# Tuning an antibody against ribosomal protein uS8

A leucine in a surface loop is the landmark of this site on uS8, a protein of the bacterial small ribosomal subunit. Our binder, an antibody Fv, starts with heavy-chain rings gathered around that leucine and light-chain acids facing basic residues nearby.

Target: MNTDPIADFLTRVRNASSARKKVVEIPASNTKKAMTKILFEKGYISNYKFEEDDKQGVIKIALKYNPSTKTPAITKLQRISSPGLRKYSNSKELPRVLNGLGIAIVSTSKGVVTDKEARTQNIGGEVLCYVY

Starting design: VH: DVQLQESGPSLVKPSQTLSLTCSVTGDSESGPPWSWIRKFPGNRLEYMGYVFFSGRTKYNPSLKSRISITRDTSKNQYYLDLNSVTTEDTATYYCANPYLDYWGQGTLVTVSA VL: DIVLTQSPATLSVTPGNSVSLSCRASQSIVDDLHWYQQKSHESPRLLIKAADTLASGIPSRFSGSGSGTDFTLSINSVETEDFGMYFCQQAETFPLTFGGGTKLEIK

Modelled complex:
Amino acid sequence: MNTDPIADFLTRVRNASSARKKVVEIPASNTKKAMTKILFEKGYISNYKFEEDDKQGVIKIALKYNPSTKTPAITKLQRISSPGLRKYSNSKELPRVLNGLGIAIVSTSKGVVTDKEARTQNIGGEVLCYVY
Amino acid sequence: DVQLQESGPSLVKPSQTLSLTCSVTGDSESGPPWSWIRKFPGNRLEYMGYVFFSGRTKYNPSLKSRISITRDTSKNQYYLDLNSVTTEDTATYYCANPYLDYWGQGTLVTVSA
Amino acid sequence: DIVLTQSPATLSVTPGNSVSLSCRASQSIVDDLHWYQQKSHESPRLLIKAADTLASGIPSRFSGSGSGTDFTLSINSVETEDFGMYFCQQAETFPLTFGGGTKLEIK
Repeated sequence: MNTDPIADFLTRVRNASSARKKVVEIPASNTKKAMTKILFEKGYISNYKFEEDDKQGVIKIALKYNPSTKTPAITKLQRISSPGLRKYSNSKELPRVLNGLGIAIVSTSKGVVTDKEARTQNIGGEVLCYVY
Repeated sequence: DVQLQESGPSLVKPSQTLSLTCSVTGDSESGPPWSWIRKFPGNRLEYMGYVFFSGRTKYNPSLKSRISITRDTSKNQYYLDLNSVTTEDTATYYCANPYLDYWGQGTLVTVSA
Repeated sequence: DIVLTQSPATLSVTPGNSVSLSCRASQSIVDDLHWYQQKSHESPRLLIKAADTLASGIPSRFSGSGSGTDFTLSINSVETEDFGMYFCQQAETFPLTFGGGTKLEIK
């Protein structure tokens, strides 16, 4: 049983990136799909694909590396809210990760968004992770 | 507790490469990345780019192919190289933390023939 | 790039009087606007973060307000140590950009 599927998602991406893999495959969920879209939109991954299987589906992520230095586009994926200790924030107090050089991914009543999008919409939520 | 100090030549000739070092000492409250900012005569500030300890960088598009920011994590030093300088690159150069609340003291670099 | 326009370019004030400095962004930056002070031969010093939050160690005579595109730094009862340059800076969109500055000088 996976007690923290978001932590599992982050760990699989982190491990694949550290191992310099080209693609990582992760069992899908609506939250993981939304997080994947954010990672793509913010330039942390090069591409993604959602594929159906006879279960919940699969997320395929094409990892991104600098072509010259070979460094990963993702420096850190930090789990913030966990089942053992949930972390919520209102829109005013949402963290600015490294002064905007990173992002916080937030689960809100309007969906899974970045801290920047949540502040623009003036909504708070559960802070899922930091990415930078 | 963090201390940032810029060092390098104060005079560089046109067409040469401007090379500066940011030495970081003390406990870091912000951690990487480290940023380079410059202040031109006339008080215009320009954010140049940043580097993480991992080597990941991002540069102001205005500096595009001229800028390179690198690091030596064993020395806790971060390097700025700016190629093909002109007199318009004369400025005081600063390094700073990501939140821009800790700045080095700055180093004036003059580009003159 | 987001352009930050500061006005006035120079503001002359007698110590004890209050002043307001303006910063206008070329597009909405929500509240991601920060204010710095720089005195001669010193590095910039953060005063206000996120439009209205006083940075650690900054006197309460400094305050900030605004959102979207129009922002104001206020200094209540200016002291002689307050003279110098003031810059606004946005962190909403990379590259980070600064305003052209306002010089606060003694009248």

All structures and binding effects here, however plausible, are computed rather than measured. H: and L: mark the binder's heavy and light chains, each numbered sequentially, and unprefixed residues belong to the target. Each variant is compared with the template, the best design so far.

## 1. L:Glu92Gln

Would you be able to tell me whether L:Glu92Gln, in CDR-L3, damages the interface?

Prediction: No, it likely benefits binding. Glutamate rests against Lys116 and hydrogen-bonds to it through its own backbone. Neutral glutamine keeps only that bond, while L:Asp32 loses its packing with Arg96. The charge seems unnecessary, though these contacts do not explain the gain. This variant becomes the template.

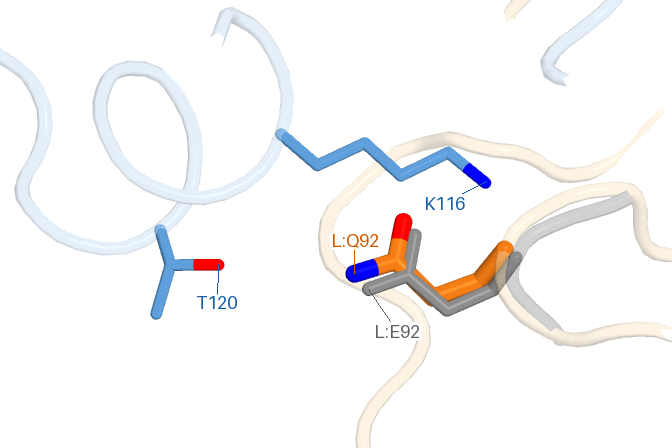
L:Glu92Gln beside Lys116 and Thr120, with the old side chain gray, the new one orange and target residues blue. The close-ups each come from a single predicted structure, whose polar contacts are dashed; some don't hold up in repeat predictions, and the text doesn't count them.

## 2. H:Tyr99Phe, L:Asp31Glu, L:Ala91Asp, L:Leu96Asn

Could these mutations, spread over CDR-H3, CDR-L1 and CDR-L3, cost the binder some of its grip?

Prediction: Yes, the grip loosens greatly, and the model cannot place the binder reliably. In the template, H:Tyr99 lies against Leu98 and Asn99 and hydrogen-bonds to the Leu98 backbone. L:Asp31 pairs with Arg96, L:Ala91 bonds through its backbone to Lys116, and L:Leu96 grazes Asn99. Losing the tyrosine hydroxyl or crowding a charge into L:91 might hurt, but neither is tested alone.

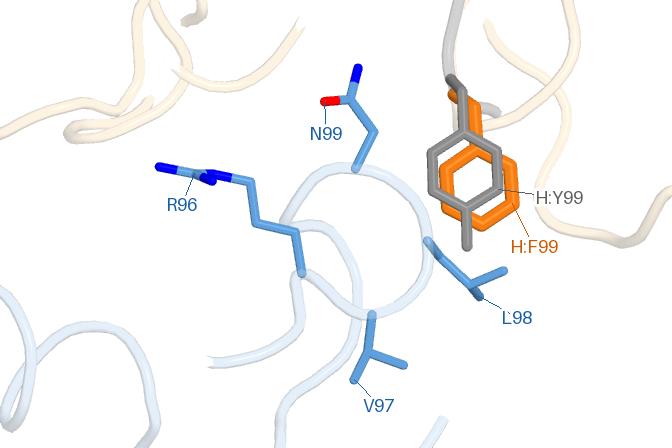
H:Tyr99Phe with Arg96, Val97, Leu98 and Asn99.

## 3. H:Pro98Gly

Is H:Pro98Gly, in CDR-H3, worse at binding than the template?

Prediction: Yes, it is worse. Proline presses against Leu98, and its backbone hydrogen-bonds to Asn99. Glycine only skims this loop, and new light-chain contacts with Asn99 and Leu101 do not compensate. The ring probably supplies both a nonpolar surface and a stiff backbone.

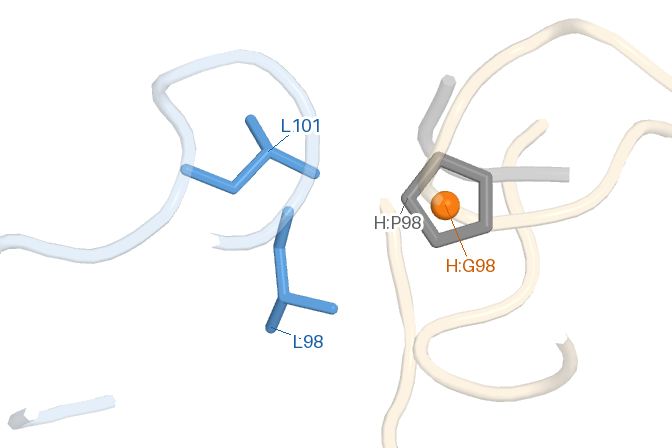
H:Pro98Gly with Leu98 and Leu101.

## 4. H:Arg56Lys

Can you tell whether H:Arg56Lys, in CDR-H2, damages the interface?

Prediction: No, binding likely holds. Arginine lies along Ala73 and hydrogen-bonds to its backbone and to Thr75. Lysine keeps just the bond to Ala73, suggesting that a long, positive donor is enough here. The template retains arginine.

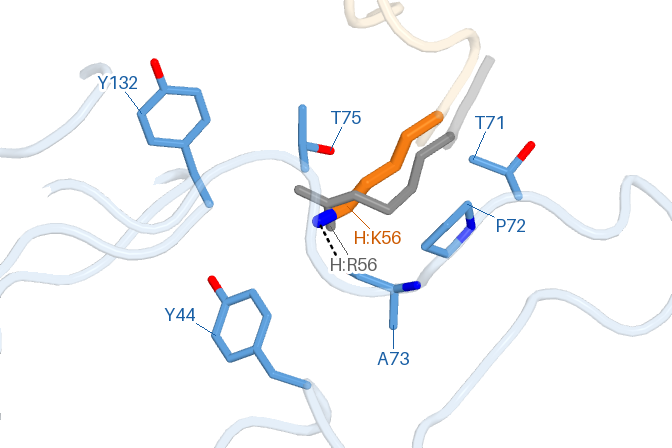
H:Arg56Lys with Thr71, Ala73, Thr75 and Tyr132.

## 5. L:Ala50Trp

Could L:Ala50Trp, in CDR-L2, weaken the binder's hold?

Prediction: Yes, the hold loosens. Alanine only brushes Lys92 and Arg96, whereas tryptophan settles against Arg96, and H:Ser54 gains a hydrogen bond to Thr75. Aromatic rings often suit arginine, but this much bulk may sit awkwardly among the neighboring salt bridges.

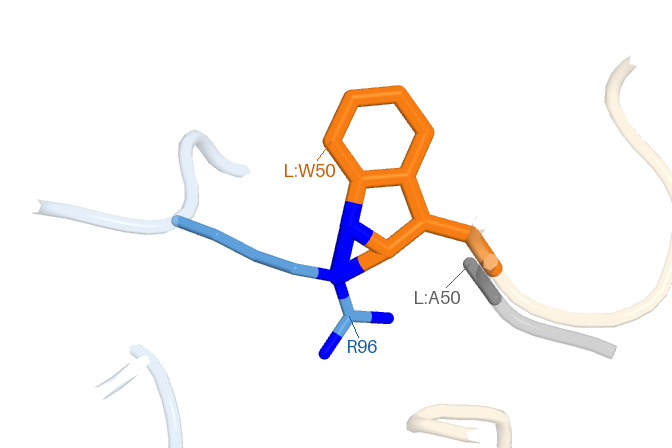
L:Ala50Trp with Arg96.

## 6. H:Ser54Asn, H:Thr57Ser

Is the variant with this CDR-H2 pair worse at binding than the template?

Prediction: No, it is better. Asparagine at H:54, like serine, makes only glancing contact with Thr71 and Thr75, and neither residue at H:57 steadily reaches the target. Elsewhere, L:Ala91 now meets Asn99 and L:Phe94 meets Leu101. The benefit may come from a small shift in seating, and neither mutation can claim it alone. Both enter the template.

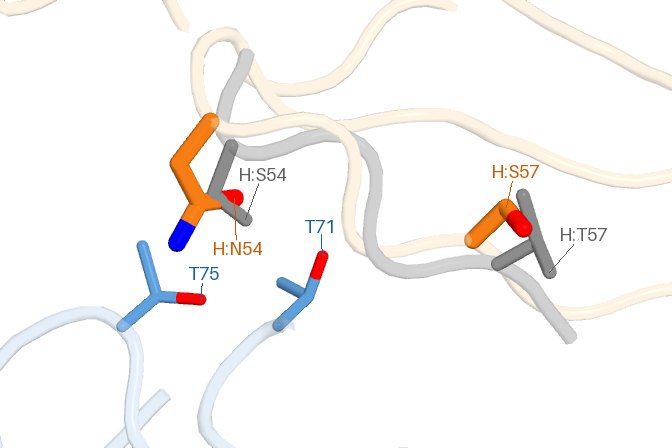
H:Ser54Asn and H:Thr57Ser with Thr71 and Thr75.

## 7. H:Gly31Ile, H:Pro33Ala, H:Phe53Lys, H:Tyr99Asp

Would you expect these mutations, across all three heavy-chain CDRs, to damage the interface?

Prediction: No, they likely benefit binding. H:31 has no lasting contact before or after. H:33 gives up its packing with Leu98, and H:53 its packing with Thr75. At H:99, aspartate trades tyrosine's contacts with Leu98 and Asn99 for a hydrogen bond to the Asn99 backbone.

Meanwhile H:Pro32 comes against Tyr132, H:Asn54 bonds to Thr75, and L:Phe94 leaves Leu101. Better-placed polar groups may outweigh the lost packing, but the credit belongs to the set, which is carried forward whole.

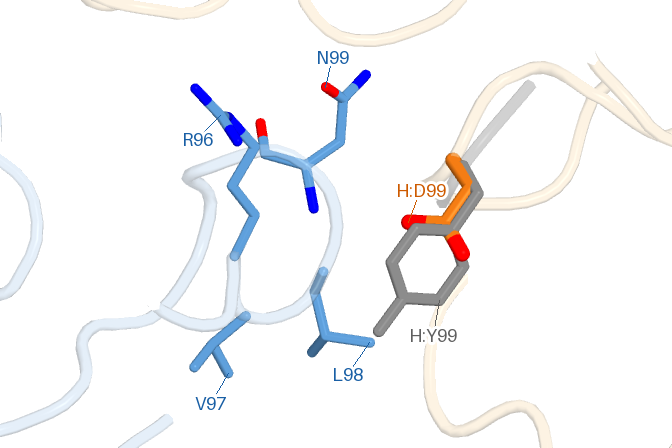
H:Tyr99Asp with Arg96, Val97, Leu98 and Asn99.

## 8. H:Leu100Glu, L:Asp32Pro

Could these mutations, in CDR-H3 and CDR-L1, cost the binder some grip?

Prediction: Yes, the grip loosens greatly, and no dependable binding arrangement emerges. In the template, H:Leu100 grazes Asn99 and L:Asp32 forms a salt bridge with Arg96. Proline cannot make that bridge and may bend the loop, while glutamate puts a charge in a nonpolar residue's place. Either could be responsible.

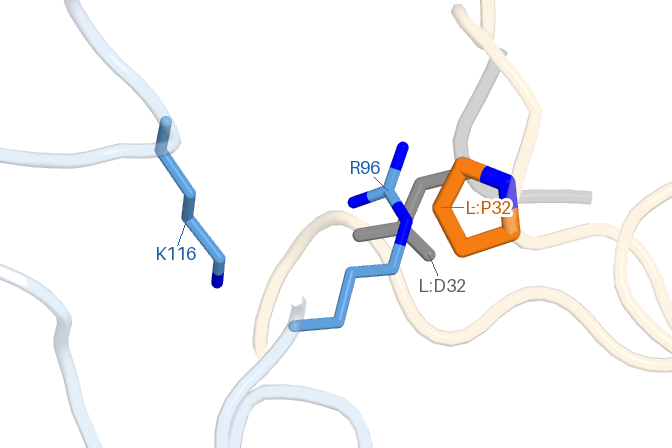
L:Asp32Pro with Arg96 and Lys116.

## 9. H:Pro98Gly

Is H:Pro98Gly, made in the current template, the worse binder?

Prediction: Yes, it is far worse. Again the packing with Leu98 and the backbone bond to Asn99 fade to fleeting contact. H:Asp99 picks up contacts with both residues and L:Asp32 pairs with Arg119, without making up the loss. With H:Pro33 and H:Tyr99 gone, the hold on Leu98 may depend more heavily on this proline.

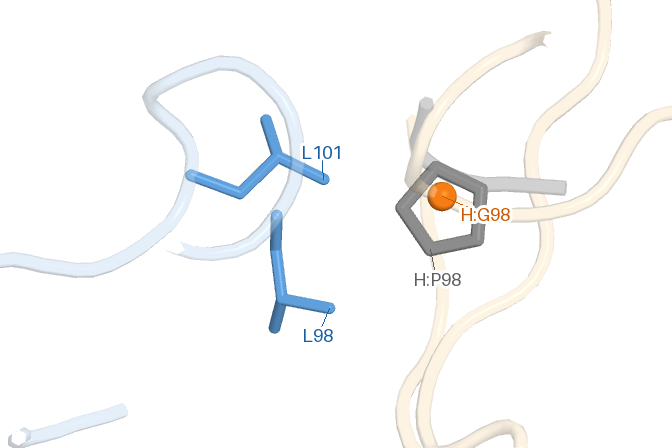
H:Pro98Gly in the current template, with Leu98 and Leu101.

## 10. L:Ala55Val

Can you tell whether L:Ala55Val, in CDR-L2, harms the interface?

Prediction: No, binding likely holds. Neither side chain makes lasting contact with the target, so the extra nonpolar bulk presumably has nothing to help or hinder. The template keeps alanine.

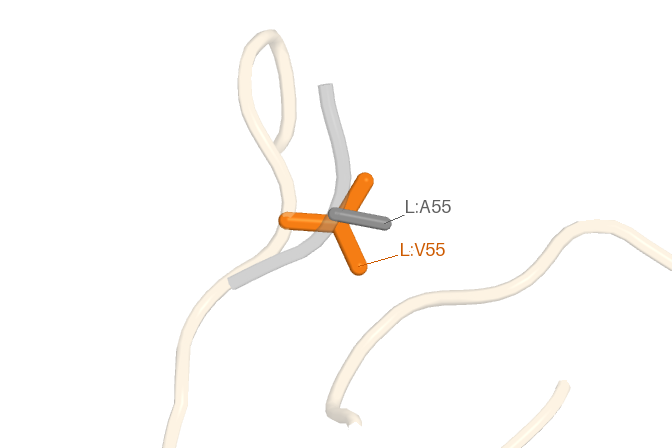
L:Ala55Val, with no target residue close enough to draw.

## 11. H:Tyr50Asn, H:Arg56Ile, L:Ala91Ser, L:Gln92Ile

Could these CDR-H2 and CDR-L3 mutations loosen the binder's hold?

Prediction: Yes, it loosens greatly. H:50 still meets Leu101, though without an aromatic ring. Isoleucine at H:56 still rests on Thr71 and Ala73, but cannot replace arginine's hydrogen bonds to Thr75 and the backbones of Ala73 and Tyr132. L:91 stays against Asn99 and L:92 now leans on Lys116, yet both lose their backbone bonds to that lysine.

Fresh light-chain contacts with Arg119, Asn99 and Leu101 do not rescue the variant. The lost hydrogen bonds are a plausible cause, though no mutation is isolated.

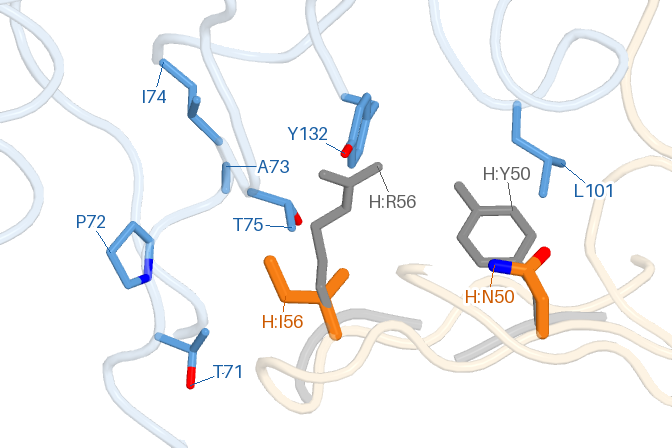
H:Arg56Ile and H:Tyr50Asn with Thr71, Ala73, Thr75, Leu101 and Tyr132.

## 12. H:Pro98Leu, L:Ala50Thr

Is the variant with these CDR-H3 and CDR-L2 mutations worse at binding than the template?

Prediction: Yes, it is far worse. Leucine at H:98 reaches both Leu98 and Leu101 but drops the backbone bond to Asn99. Threonine at L:50 exchanges alanine's backbone bond to Lys92 for packing with Arg96. The light chain gains other contacts, while H:Asn54 lets go of Thr75. Either larger side chain might push the binder out of position.

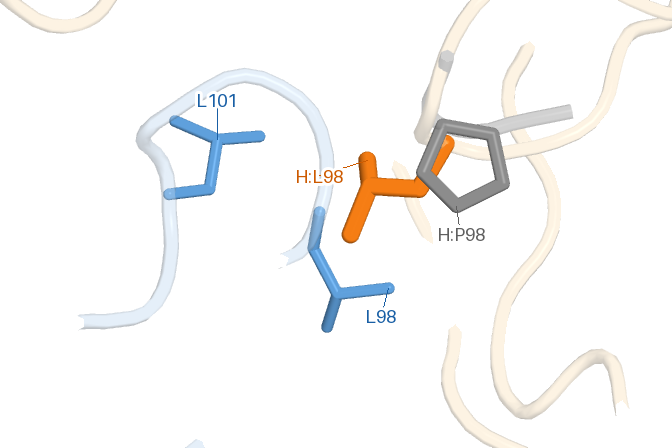
H:Pro98Leu with Leu98 and Leu101.

## 13. H:Pro98Ile, L:Ala50Trp, L:Ala91Thr, L:Phe94Tyr

Would you expect these mutations, in CDR-H3, CDR-L2 and CDR-L3, to damage the interface?

Prediction: Yes, binding likely suffers. Isoleucine at H:98 touches Leu98 and Leu101 but loses the bond to Asn99. Tryptophan at L:50 lies against Arg96 and forfeits the bond to Lys92. L:91 keeps its contacts with Asn99 and Lys116, and L:94 still only grazes Leu101.

H:Asp99 draws closer to Asn99, but H:Asn54 loses Thr75, H:Arg56 loses its bond to Ala73, and L:Val30 leaves Arg119. Earlier single mutations make H:98 and L:50 reasonable suspects.

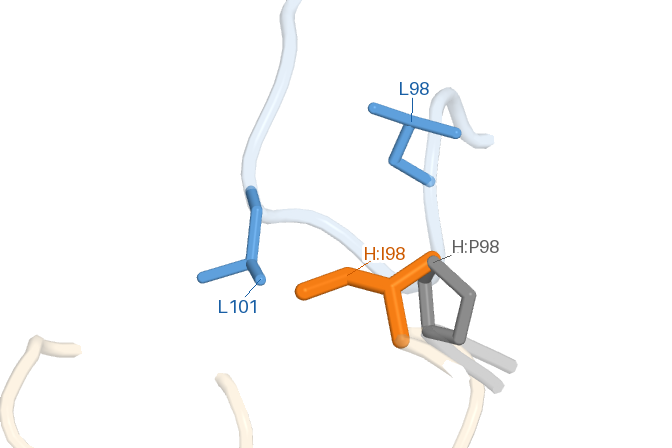
H:Pro98Ile with Leu98 and Leu101.

## 14. L:Asp31Gly

Could L:Asp31Gly, in CDR-L1, cost the binder some of its grip?

Prediction: No, the grip stays about as before. Aspartate forms salt bridges with Lys92 and Arg96, whereas glycine merely brushes Arg96, and L:His34 gains a hydrogen bond to Asn99. The bridges may be dispensable because L:Asp52 and L:Asp32 serve the same partners. The template keeps aspartate.

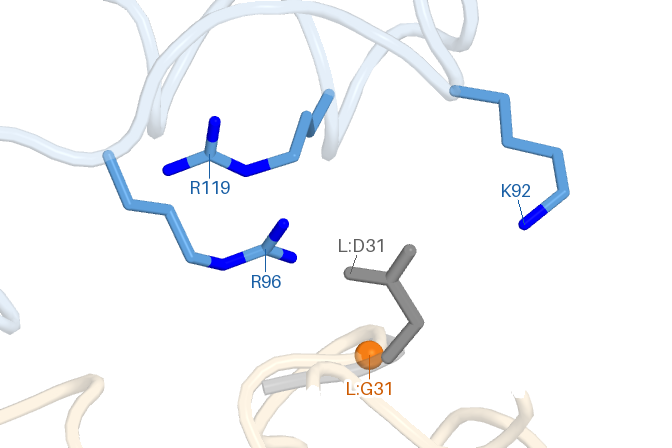
L:Asp31Gly with Lys92, Arg96 and Arg119.

## 15. H:Pro98Leu, L:Val30Asn

Is the variant with these CDR-H3 and CDR-L1 mutations a worse binder than the template?

Prediction: Yes, it is far worse. Leucine at H:98 contacts Leu98 and Leu101 and this time preserves the bond to Asn99. Asparagine at L:30 replaces valine's packing against Arg119 and Thr120 with a hydrogen bond to Thr120. Light-chain contacts grow elsewhere, but H:Asn54 again loses Thr75. Proline's shape may matter beyond its hydrogen bond, though the loss of valine could also contribute.

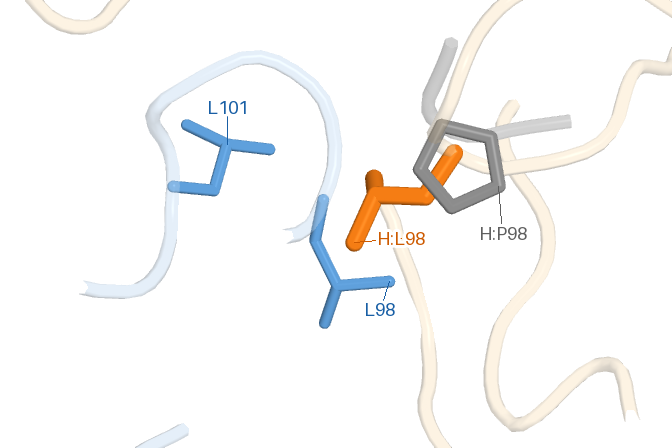
H:Pro98Leu with Leu98 and Leu101.

## 16. H:Phe52Leu, H:Asn54Ile

Can you tell whether this CDR-H2 pair damages the interface?

Prediction: Yes, binding likely suffers badly. Phenylalanine spans Thr75, Leu98 and Tyr132, while leucine reaches only Thr75. Isoleucine at H:54 touches Thr75 but cannot keep asparagine's hydrogen bond. L:Phe94 regains Leu101, to little avail. This patch appears to prefer a broad ring beside a polar group, though the two losses cannot be separated.

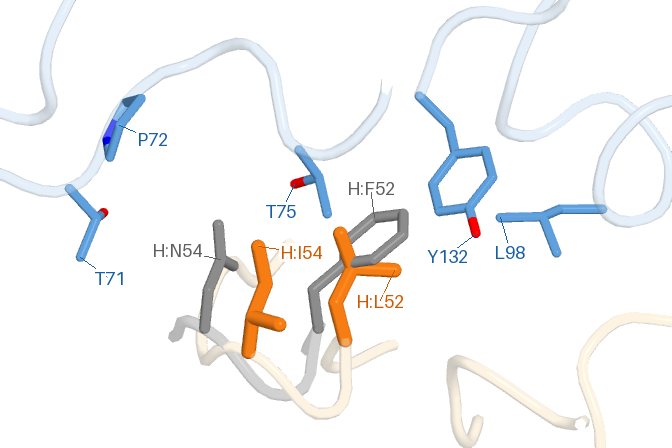
H:Phe52Leu and H:Asn54Ile with Thr75, Leu98 and Tyr132.

## What this target wants

The best design is variant 7, which has a confidently modelled interface and is predicted to bind far better than the start. It carries H:Gly31Ile, H:Pro33Ala, H:Phe53Lys, H:Ser54Asn, H:Thr57Ser, H:Tyr99Asp and L:Glu92Gln.

Final design: VH: DVQLQESGPSLVKPSQTLSLTCSVTGDSESIPAWSWIRKFPGNRLEYMGYVFKNGRSKYNPSLKSRISITRDTSKNQYYLDLNSVTTEDTATYYCANPDLDYWGQGTLVTVSA VL: DIVLTQSPATLSVTPGNSVSLSCRASQSIVDDLHWYQQKSHESPRLLIKAADTLASGIPSRFSGSGSGTDFTLSINSVETEDFGMYFCQQAQTFPLTFGGGTKLEIK

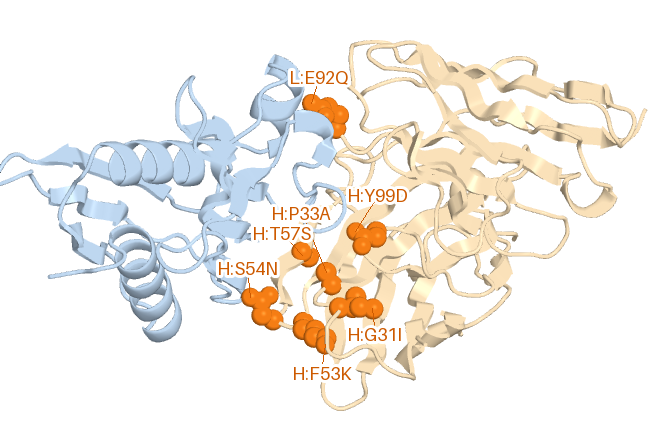
The final complex, with the target pale blue, the binder pale orange and side chains that differ from the start as orange spheres.

The predictions most clearly favor proline at H:98, against Leu98 and bonded to Asn99, since every variant replacing it fares worse. The favored design surrounds this loop with other rings: H:Pro32 and H:Phe52 across Leu98 and Tyr132, and H:Tyr50 at Leu101. H:99 need not be aromatic, as aspartate can bond to the Asn99 backbone.

Around Ala73 and Thr75, the predictions favor hydrogen-bonding side chains, with asparagine at H:54 and arginine or lysine at H:56. On the light chain, they favor small residues at L:50 and L:91 and glutamine at L:92, with backbones bonded to Lys92 or Lys116. L:Val30 covers Arg119 and Thr120, and L:Asp32 and L:Asp52 pair with Arg96 and Lys92, while L:Asp31 appears optional.

The predictions argue against glycine at H:98 and tryptophan at L:50. Less certainly, because the evidence comes from combined mutations, they discourage large aliphatic residues at H:98, shrinking H:Phe52, nonpolar replacements at H:54 or H:56, and proline at L:32. Added packing alone does not bring better predicted binding at this site.